# Editing a nanobody against 7,8-dihydroneopterin aldolase

Target, 7,8-dihydroneopterin aldolase from Chloroflexota: MKSKKSDLIFLEGMRFYAFHGNNVEERTSGQPFVVDLEAKIDLLAAGISDNLSDTVSYTHLYKVVKSEMEASPKSLLESVANSIAQKILDSYPIDEIKVRLKKTNPPIKGACLSGAGVEVVRVRTGHQDSAPAKPLLL

Starting nanobody, numbered sequentially rather than by an antibody scheme: QVQLQESGGGLVQPGGSLRLSCAASGSDVSDLRMGWYRQPPGKQREWVATIFVGGNIKYADSVKGRFAISRDNAKNTVYLQMNDLKPEDTAVYYCNARRGRIESWGQGTQVTVSS

Backbone model:
């Protein structure tokens, strides 16, 4: 098997106002968040066929992100980012997904920074379970 | 937690067909990544087919063109139509449901392909 797929579908700078956070102020007042997403999927077949059924729509990926960001608040950004990643991997035939979730104005006393957050990478489980029952004669 | 019950296994001659069913309860199959796996005698469990929440379908190379996975949301059931069966398809077939890292398995149904 040659190298893993390196093609990507990406969404950058998805903005949401949400109530995720460990502090009471974050849960009650909310704050702005930005989500970036990179989904590893082989795009060659779609590039040849020009057929939507051979790829995954970034509109659909956005809708999953929006639904998860606007769901019931969570304390940890790790939990939110994991939920986004796992939902996308369950929904579409994506091999690996990177989710970057940040607070653009985090409530850190005295801090002067552009943002704070997490970046998670998740690989679809079960993909590895499809190894051939017998090696090919190559 | 979703509960899964497979049915439809049995003894069939080479070249024959079977349809396996996986009835789910406790969650809607439309919200789950559903799949079929099989364990041949003396071998590790291997992946057969997946239907994703979004409706995309993938198959193992060994069954592509012969097997078809489908989902009936009204009956809360996933199917595996198996055509042109071969002796190497003999295995216990398991239904699998996944939501994120939460995974559920059925008890399995035996498929035996023999003359």
């Amino acid at each position: 098997m040659k190298s893993k797929k390196s093609d990507l579908i990406f969404l950058e700078g998805m903005r949401f106002y949400a109530f995720h956070g460990n502090n009471v102020e974050e849960r009650t007042s909310g704050q702005p968040f930005v989500v970036d997403l990179e989904a590893k999927i082989d795009l060659l077949a779609a590039g040849i066929s020009d057929n939507l059924s051979d790829t995954v729509s970034y509109t659909h990926l956005y809708k999953v992100v929006k639904s998860e960001m606007e769901a019931s608040p969570k304390s940890l950004l790790e939990s939110v980012a994991n939920s986004i990643a796992q939902k996308i991997l369950d929904s579409y035939p994506i091999d690996e997904i990177k989710v970057r979730l940040k607070k653009t104005n985090p409530p850190i006393k005295g801090a002067c920074l552009s943002g704070a957050g997490v970046e998670v990478v998740r690989v679809r489980t079960g993909h590895q379970d499809s190894a051939p029952a017998k090696p090919l004669l190559l | 937690q979703v509960q899964l019950q497979e049915s439809g296994g049995g003894l069939v001659q080479p070249g024959g067909s079977l349809r396996l069913s996986c009835a789910a309860s406790g969650s809607d199959v439309s919200d789950l990544r559903m799949g079929w796996y099989r364990q041949p005698p003396g071998k590790q469990r291997e992946w057969v087919a997946t239907i994703f929440v979004g409706g995309n379908i993938k198959y193992a190379d060994s069954v592509k063109g012969r097997f078809a996975i489908s989902r009936d949301n009204a009956k809360n059931t996933v199917y595996l139509q198996m055509n042109d069966l071969k002796p190497e398809d003999t295995a216990v077939y398991y239904c699998n449901a996944r939501r994120g890292r939460i995974e559920s398995w059925g008890q399995g149904t035996q498929v035996t392909v023999s003359s």

Every structure and every effect on binding described here was computed from predictions of the complex, and none was measured.

## CDR1 and CDR2 near target residues 89–93

The first candidate was K58R, made on the starting design as template. Binder K58, in CDR2, lay against target P93, close to the like charge of target R124. Interaction with the target was predicted to be essentially unaffected, and the template stayed. Arginine also rested on P93, so one long basic side chain apparently served as well as another.

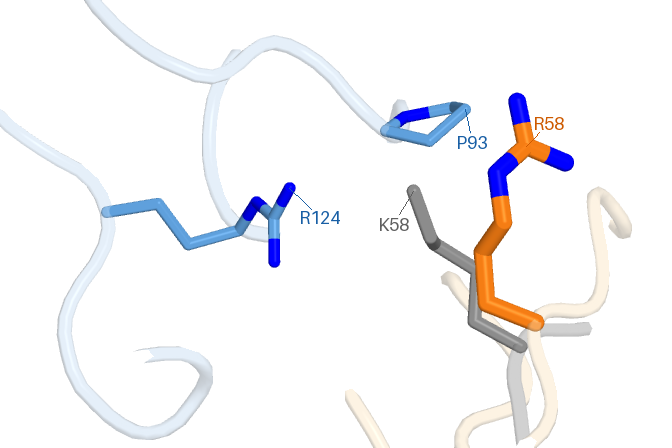
K58R beside target P93 and R124, with the old side chain gray, the new one orange and target residues blue. Dashes in these pictures mark polar contacts in a single prediction; the text counts only contacts that most of the models share.

F52K/G100P edited two loops. Binder F52, in CDR2, nestled against target S91, Y92, P93 and R124, while the backbone of G100, in CDR3, hydrogen-bonded to target D90. Following these edits, the complex was predicted to be far less stable, and the binder could not be placed reliably. Lysine may have brought an unwelcome charge near R124, and proline, which is rigid and lacks a backbone NH, may have disturbed the bond to D90. Either could have been responsible.

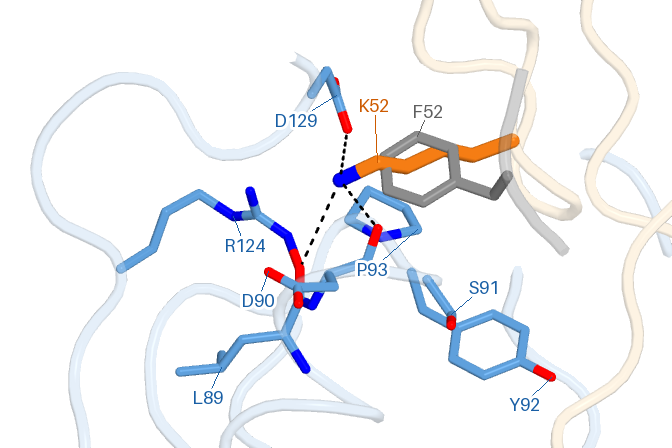
F52K among target L89 to P93, R124 and D129.

R33T/F52L replaced the same phenylalanine along with binder R33, in CDR1, which hydrogen-bonded to the backbone of target L89 and T125 and lay against D90 and R124. For predicted binding, the pair was very harmful, again leaving no dependable pose. Threonine probably could not reach those backbone groups, and leucine offered no flat ring, but their effects were not separated here.

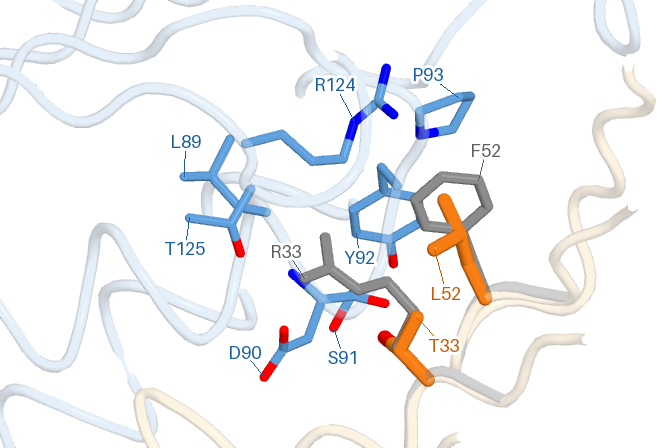
R33T/F52L laid onto the template's pose, with target L89 to P93, R124 and T125.

## CDR2 and CDR3 across the target surface

In N56Y/R101E, the outgoing CDR2 asparagine touched only target P93, and the CDR3 arginine grazed target Q86. According to the prediction, this variant bound better than the template, and it became the new one. The pose shifted, with binder Y56 spreading over target V56, Y92 and P93, while E101 brushed target N82 and Q86. The ring's broader nonpolar contact was a plausible explanation, although the charge reversal could also have contributed.

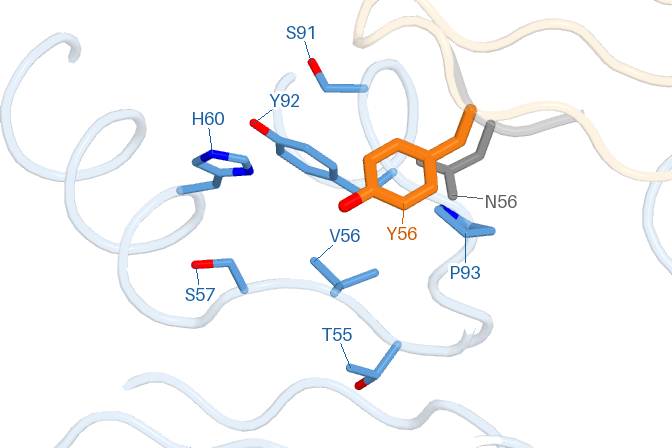
N56Y with target T55, V56, S57, Y92 and P93.

R98E reversed the charge of a CDR3 arginine that hydrogen-bonded to target T125. Under this variant, the modelled interaction was disfavoured, so R98 stayed. Glutamate still bonded to T125, and the contacts therefore did not explain the loss. An acid may have been poorly suited to the neighbourhood of target D90.

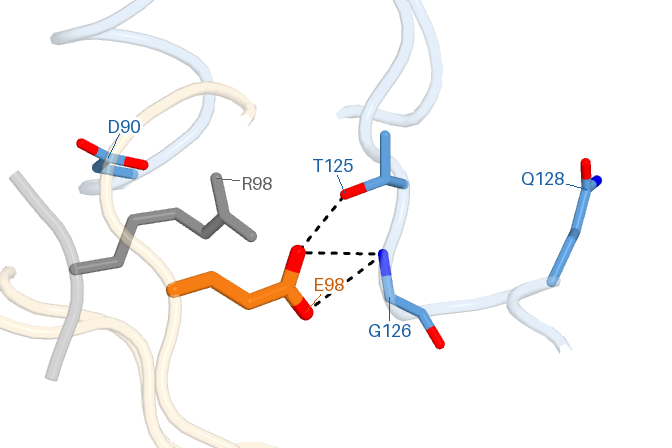
R98E near target D90, T125, G126 and Q128.

I57L/K58R combined an edit at binder I57, which had no consistent target contact, with another try at K58, still resting on target P93. The complex was predicted to be more stable, and both edits entered the template. L57 made no lasting contact either, and R58 lay on P93 near target R124, but binder framework residue Y37 now reached target G126. Since K58R alone had been neutral on the earlier template, an indirect effect of leucine, or of the pair, on the loop's seating seemed possible.

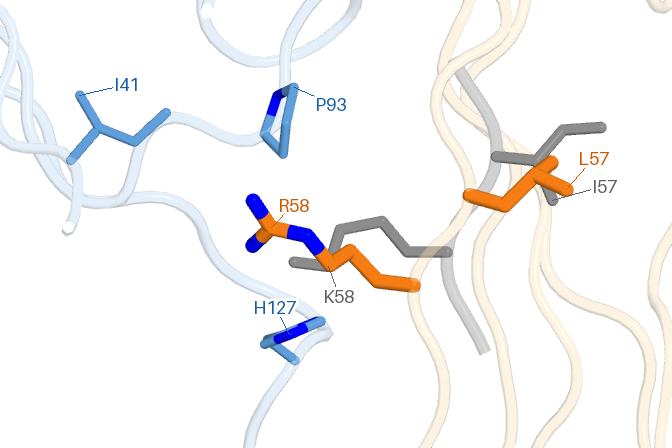
I57L/K58R with target I41, P93 and H127.

F52Y/E101Y added a hydroxyl to the binder ring lying against target S91, Y92, P93 and R124, and replaced the glutamate that skimmed target Q86. For predicted binding, the edits were inconsequential, and neither was kept. Y52 retained the phenylalanine's partners, and Y101 hydrogen-bonded to target N82 and Q86. As the pose moved, binder Y37 slid from target G126 to H127, binder W47 went from H127 to Q128 and D129, and binder R98 lost its bond to T125. Gains and losses may have cancelled.

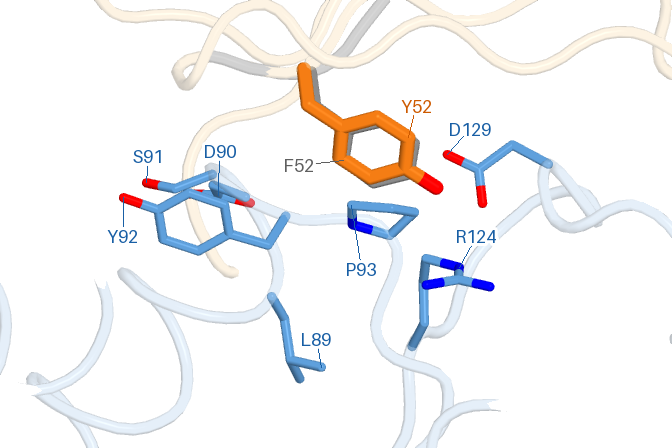
F52Y among target L89 to P93, R124 and D129.

## The binder side chains facing target R124 and T125

F52L was then tried alone, removing the ring that spanned target S91 to P93 and R124. This variant was predicted to bind worse than the template and was set aside. Leucine touched target D90 through P93 but missed R124. In the altered pose binder R58 reached target D129, while binder R33, Y37 and Y56 came away from target R124, G126 and V56, respectively. A branched side chain apparently could not fill the site as a broad ring did, even though both were hydrophobic.

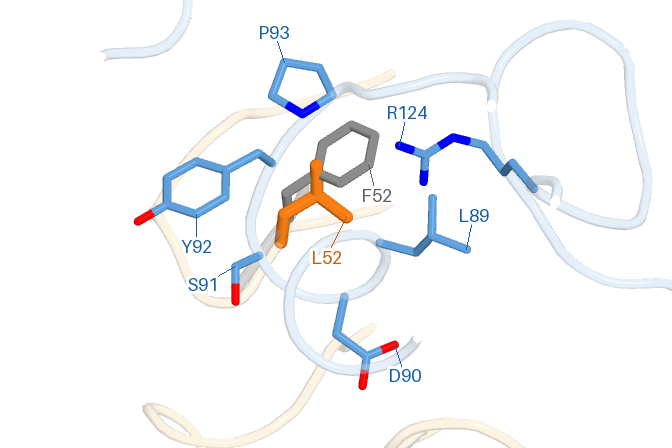
F52L against target L89 to P93 and R124.

R98T shortened the binder arginine that both hydrogen-bonded to and leaned on target T125. The computed interaction was about unchanged, and the template stayed. The pose shifted, and threonine only brushed target D90 and T125. Neither the bond nor the positive charge seemed essential, which suggested that the trouble with R98E had been the added acid.

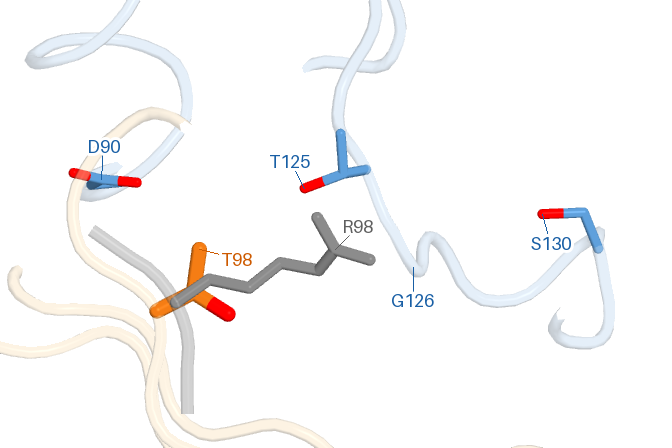
R98T near target D90, T125, G126 and S130.

R33K kept the charge of the binder arginine that bonded to the backbone of target L89 and T125 and lay along D90 and R124. Following the edit, the modelled complex was less stable, so arginine remained. Lysine retained only the D90 contact. The binder shifted, its W47 gaining target Q128 while its F52 lost target R124 and its R98 lost the bond to T125. Charge alone was evidently insufficient: arginine's flat guanidinium group, with several hydrogen-bond donors, probably bridged backbone groups that lysine's single amine could not.

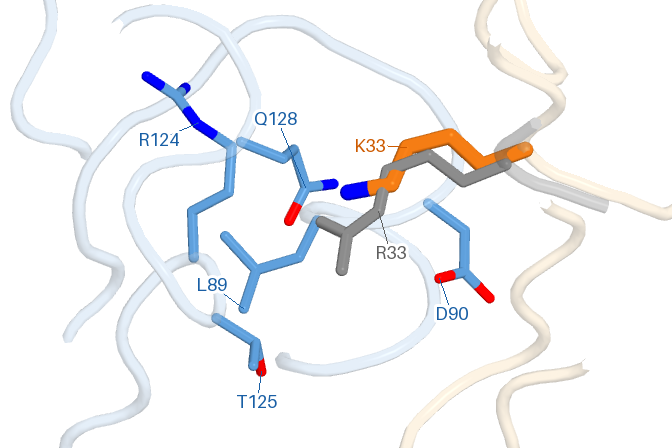
R33K with target L89, D90, R124, T125 and Q128.

F52H put a different ring in place of the binder phenylalanine on target S91, Y92, P93 and R124. For predicted binding, it was very harmful, and no trustworthy pose emerged. Histidine is aromatic but smaller and more polar. Together with the leucine and tyrosine results, this suggested that the site needed a large, mostly nonpolar ring.

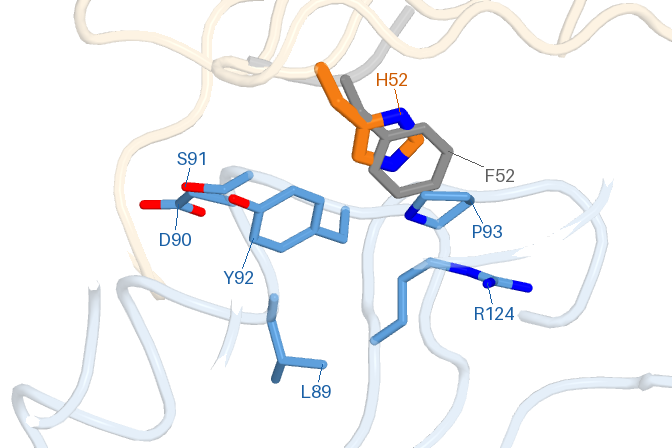
F52H with target L89 to P93 and R124.

## CDR2 positions 54–58 and CDR3 position 100

R58V removed the binder arginine that rested on target P93 near the positive charge of R124. According to the prediction, the variant bound much like the template, which was retained. Valine made only glancing contact with target P93 and H127. Either the position contributed little, or relief from charge repulsion offset the reduced contact.

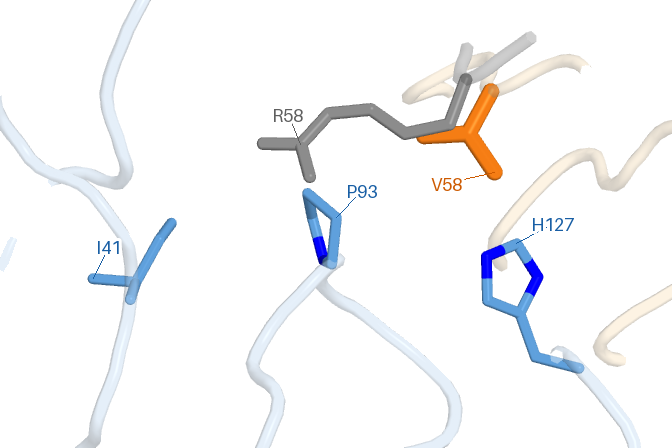
R58V near target I41, P93 and H127.

Y56L/G100N replaced binder Y56, which in this template hydrogen-bonded to the backbone of target T55 and covered V56, Y92 and P93, along with G100, whose backbone bonded to target D90. Under this variant, the predicted interaction was strongly disfavoured, and both edits were dropped. L56 touched only P93, N100 kept the D90 bond, and a change in pose took binder Y37 off target G126. Losing tyrosine's ring and hydroxyl was the visible cost, though strain from replacing a flexible glycine could not be excluded.

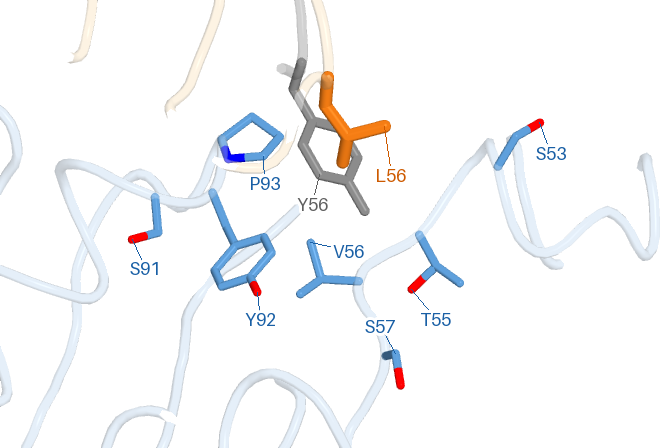
Y56L with target T55, V56, Y92 and P93.

Y56K changed only that tyrosine, with its bond to target T55 and its contacts on V56, Y92 and P93. The complex was computed to be less stable, so Y56 stayed. Lysine bonded to the backbone of target S53 and T55 and still touched P93, but left V56 and Y92. The pose moved, and binder Y37 again lost target G126. Polar bonds apparently did not make up for the ring's coverage.

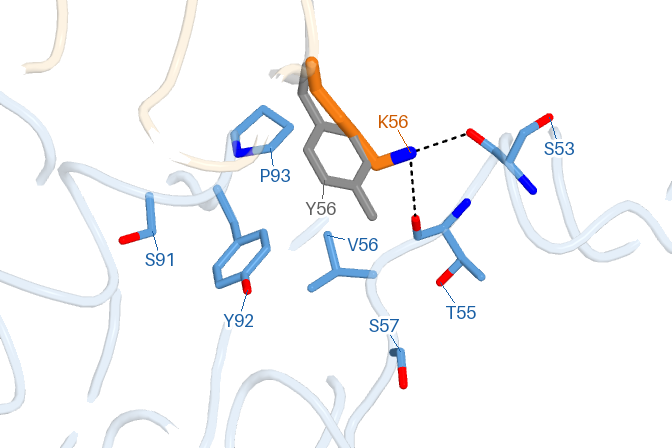
Y56K with target S53, T55, V56, Y92 and P93.

G54A added a methyl group to a CDR2 glycine whose backbone hydrogen-bonded to the backbone of target S91. For predicted binding, the edit was beneficial, and it joined the template. With some shift in pose, alanine preserved that bond and also fitted against target S91 and Y92. The methyl probably filled a small gap, and it may have stiffened the loop too.

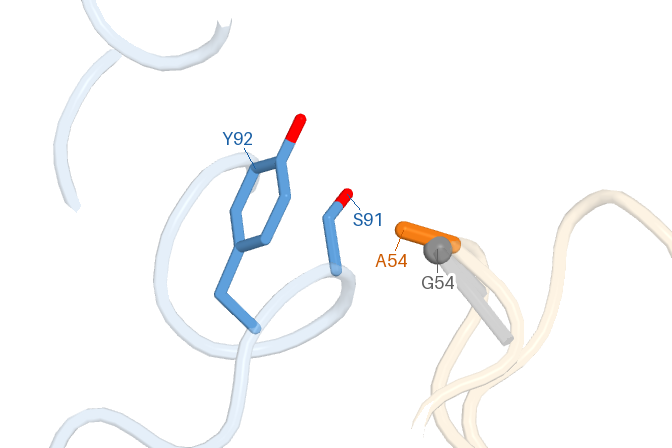
G54A beside target S91 and Y92.

R58L/G100K replaced binder R58, now touching target P93 and P132, and the glycine bonded to target D90. The variant was predicted to bind no differently from the template and was not adopted. In a shifted pose, L58 kept only P93. K100 retained the backbone bond to D90, formed a salt bridge with target E68, hydrogen-bonded to S83 and lay along Q86. The cost of desolvating and ordering a lysine, or the lost P132 contact, may have balanced these additions.

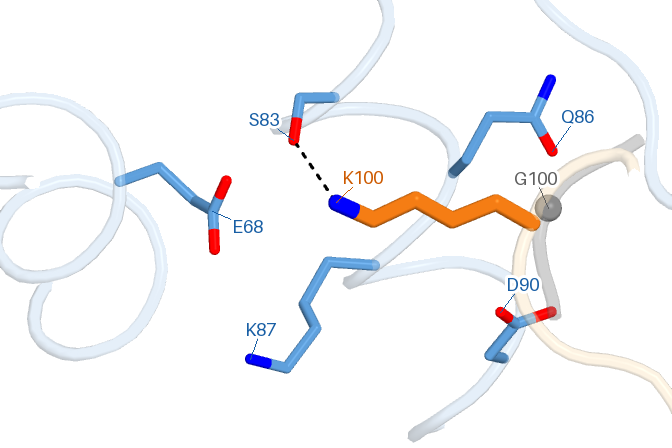
G100K with target E68, S83, Q86, K87 and D90.

## The whole interface

The best design carried G54A/N56Y/I57L/K58R/R101E. It had a confidently modelled interface and was predicted to bind far better than the starting nanobody.

Its sequence: QVQLQESGGGLVQPGGSLRLSCAASGSDVSDLRMGWYRQPPGKQREWVATIFVAGYLRYADSVKGRFAISRDNAKNTVYLQMNDLKPEDTAVYYCNARRGEIESWGQGTQVTVSS

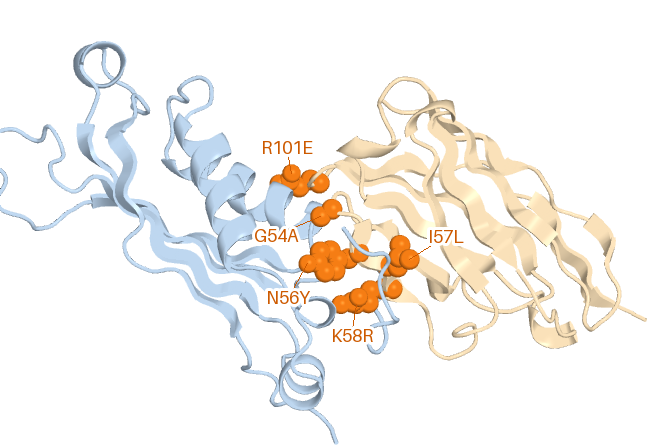
The final complex, with the target pale blue, the binder pale orange and side chains that differ from the start as orange spheres.

The predictions favoured a binder centred on target L89 to P93 and R124. They preferred arginine at binder position 33, bonding to the target backbone, and a large ring at 52, either phenylalanine or, in one paired edit, tyrosine. Tyrosine at 56 covered target V56, Y92 and P93 and bonded to T55. Binder V53 and A54 paired their backbones with target D90 and S91, with alanine preferred over glycine, and the backbone at binder position 100 held D90.

Binder positions 58, 98, 100 and 101 allowed more variety, and extra polar contacts from 100 and 101 brought no net predicted gain in the pairs tried. Binder L57, which ended up against target L136, and E101, which bonded to target N82, were never tested alone. The predictions argued against lysine at 33, leucine or histidine at 52, lysine at 56 and glutamate at 98. Threonine at 33, lysine at 52, leucine at 56 and proline or asparagine at 100 appeared only in strongly disfavoured pairs, so they remained suspect without being individually to blame.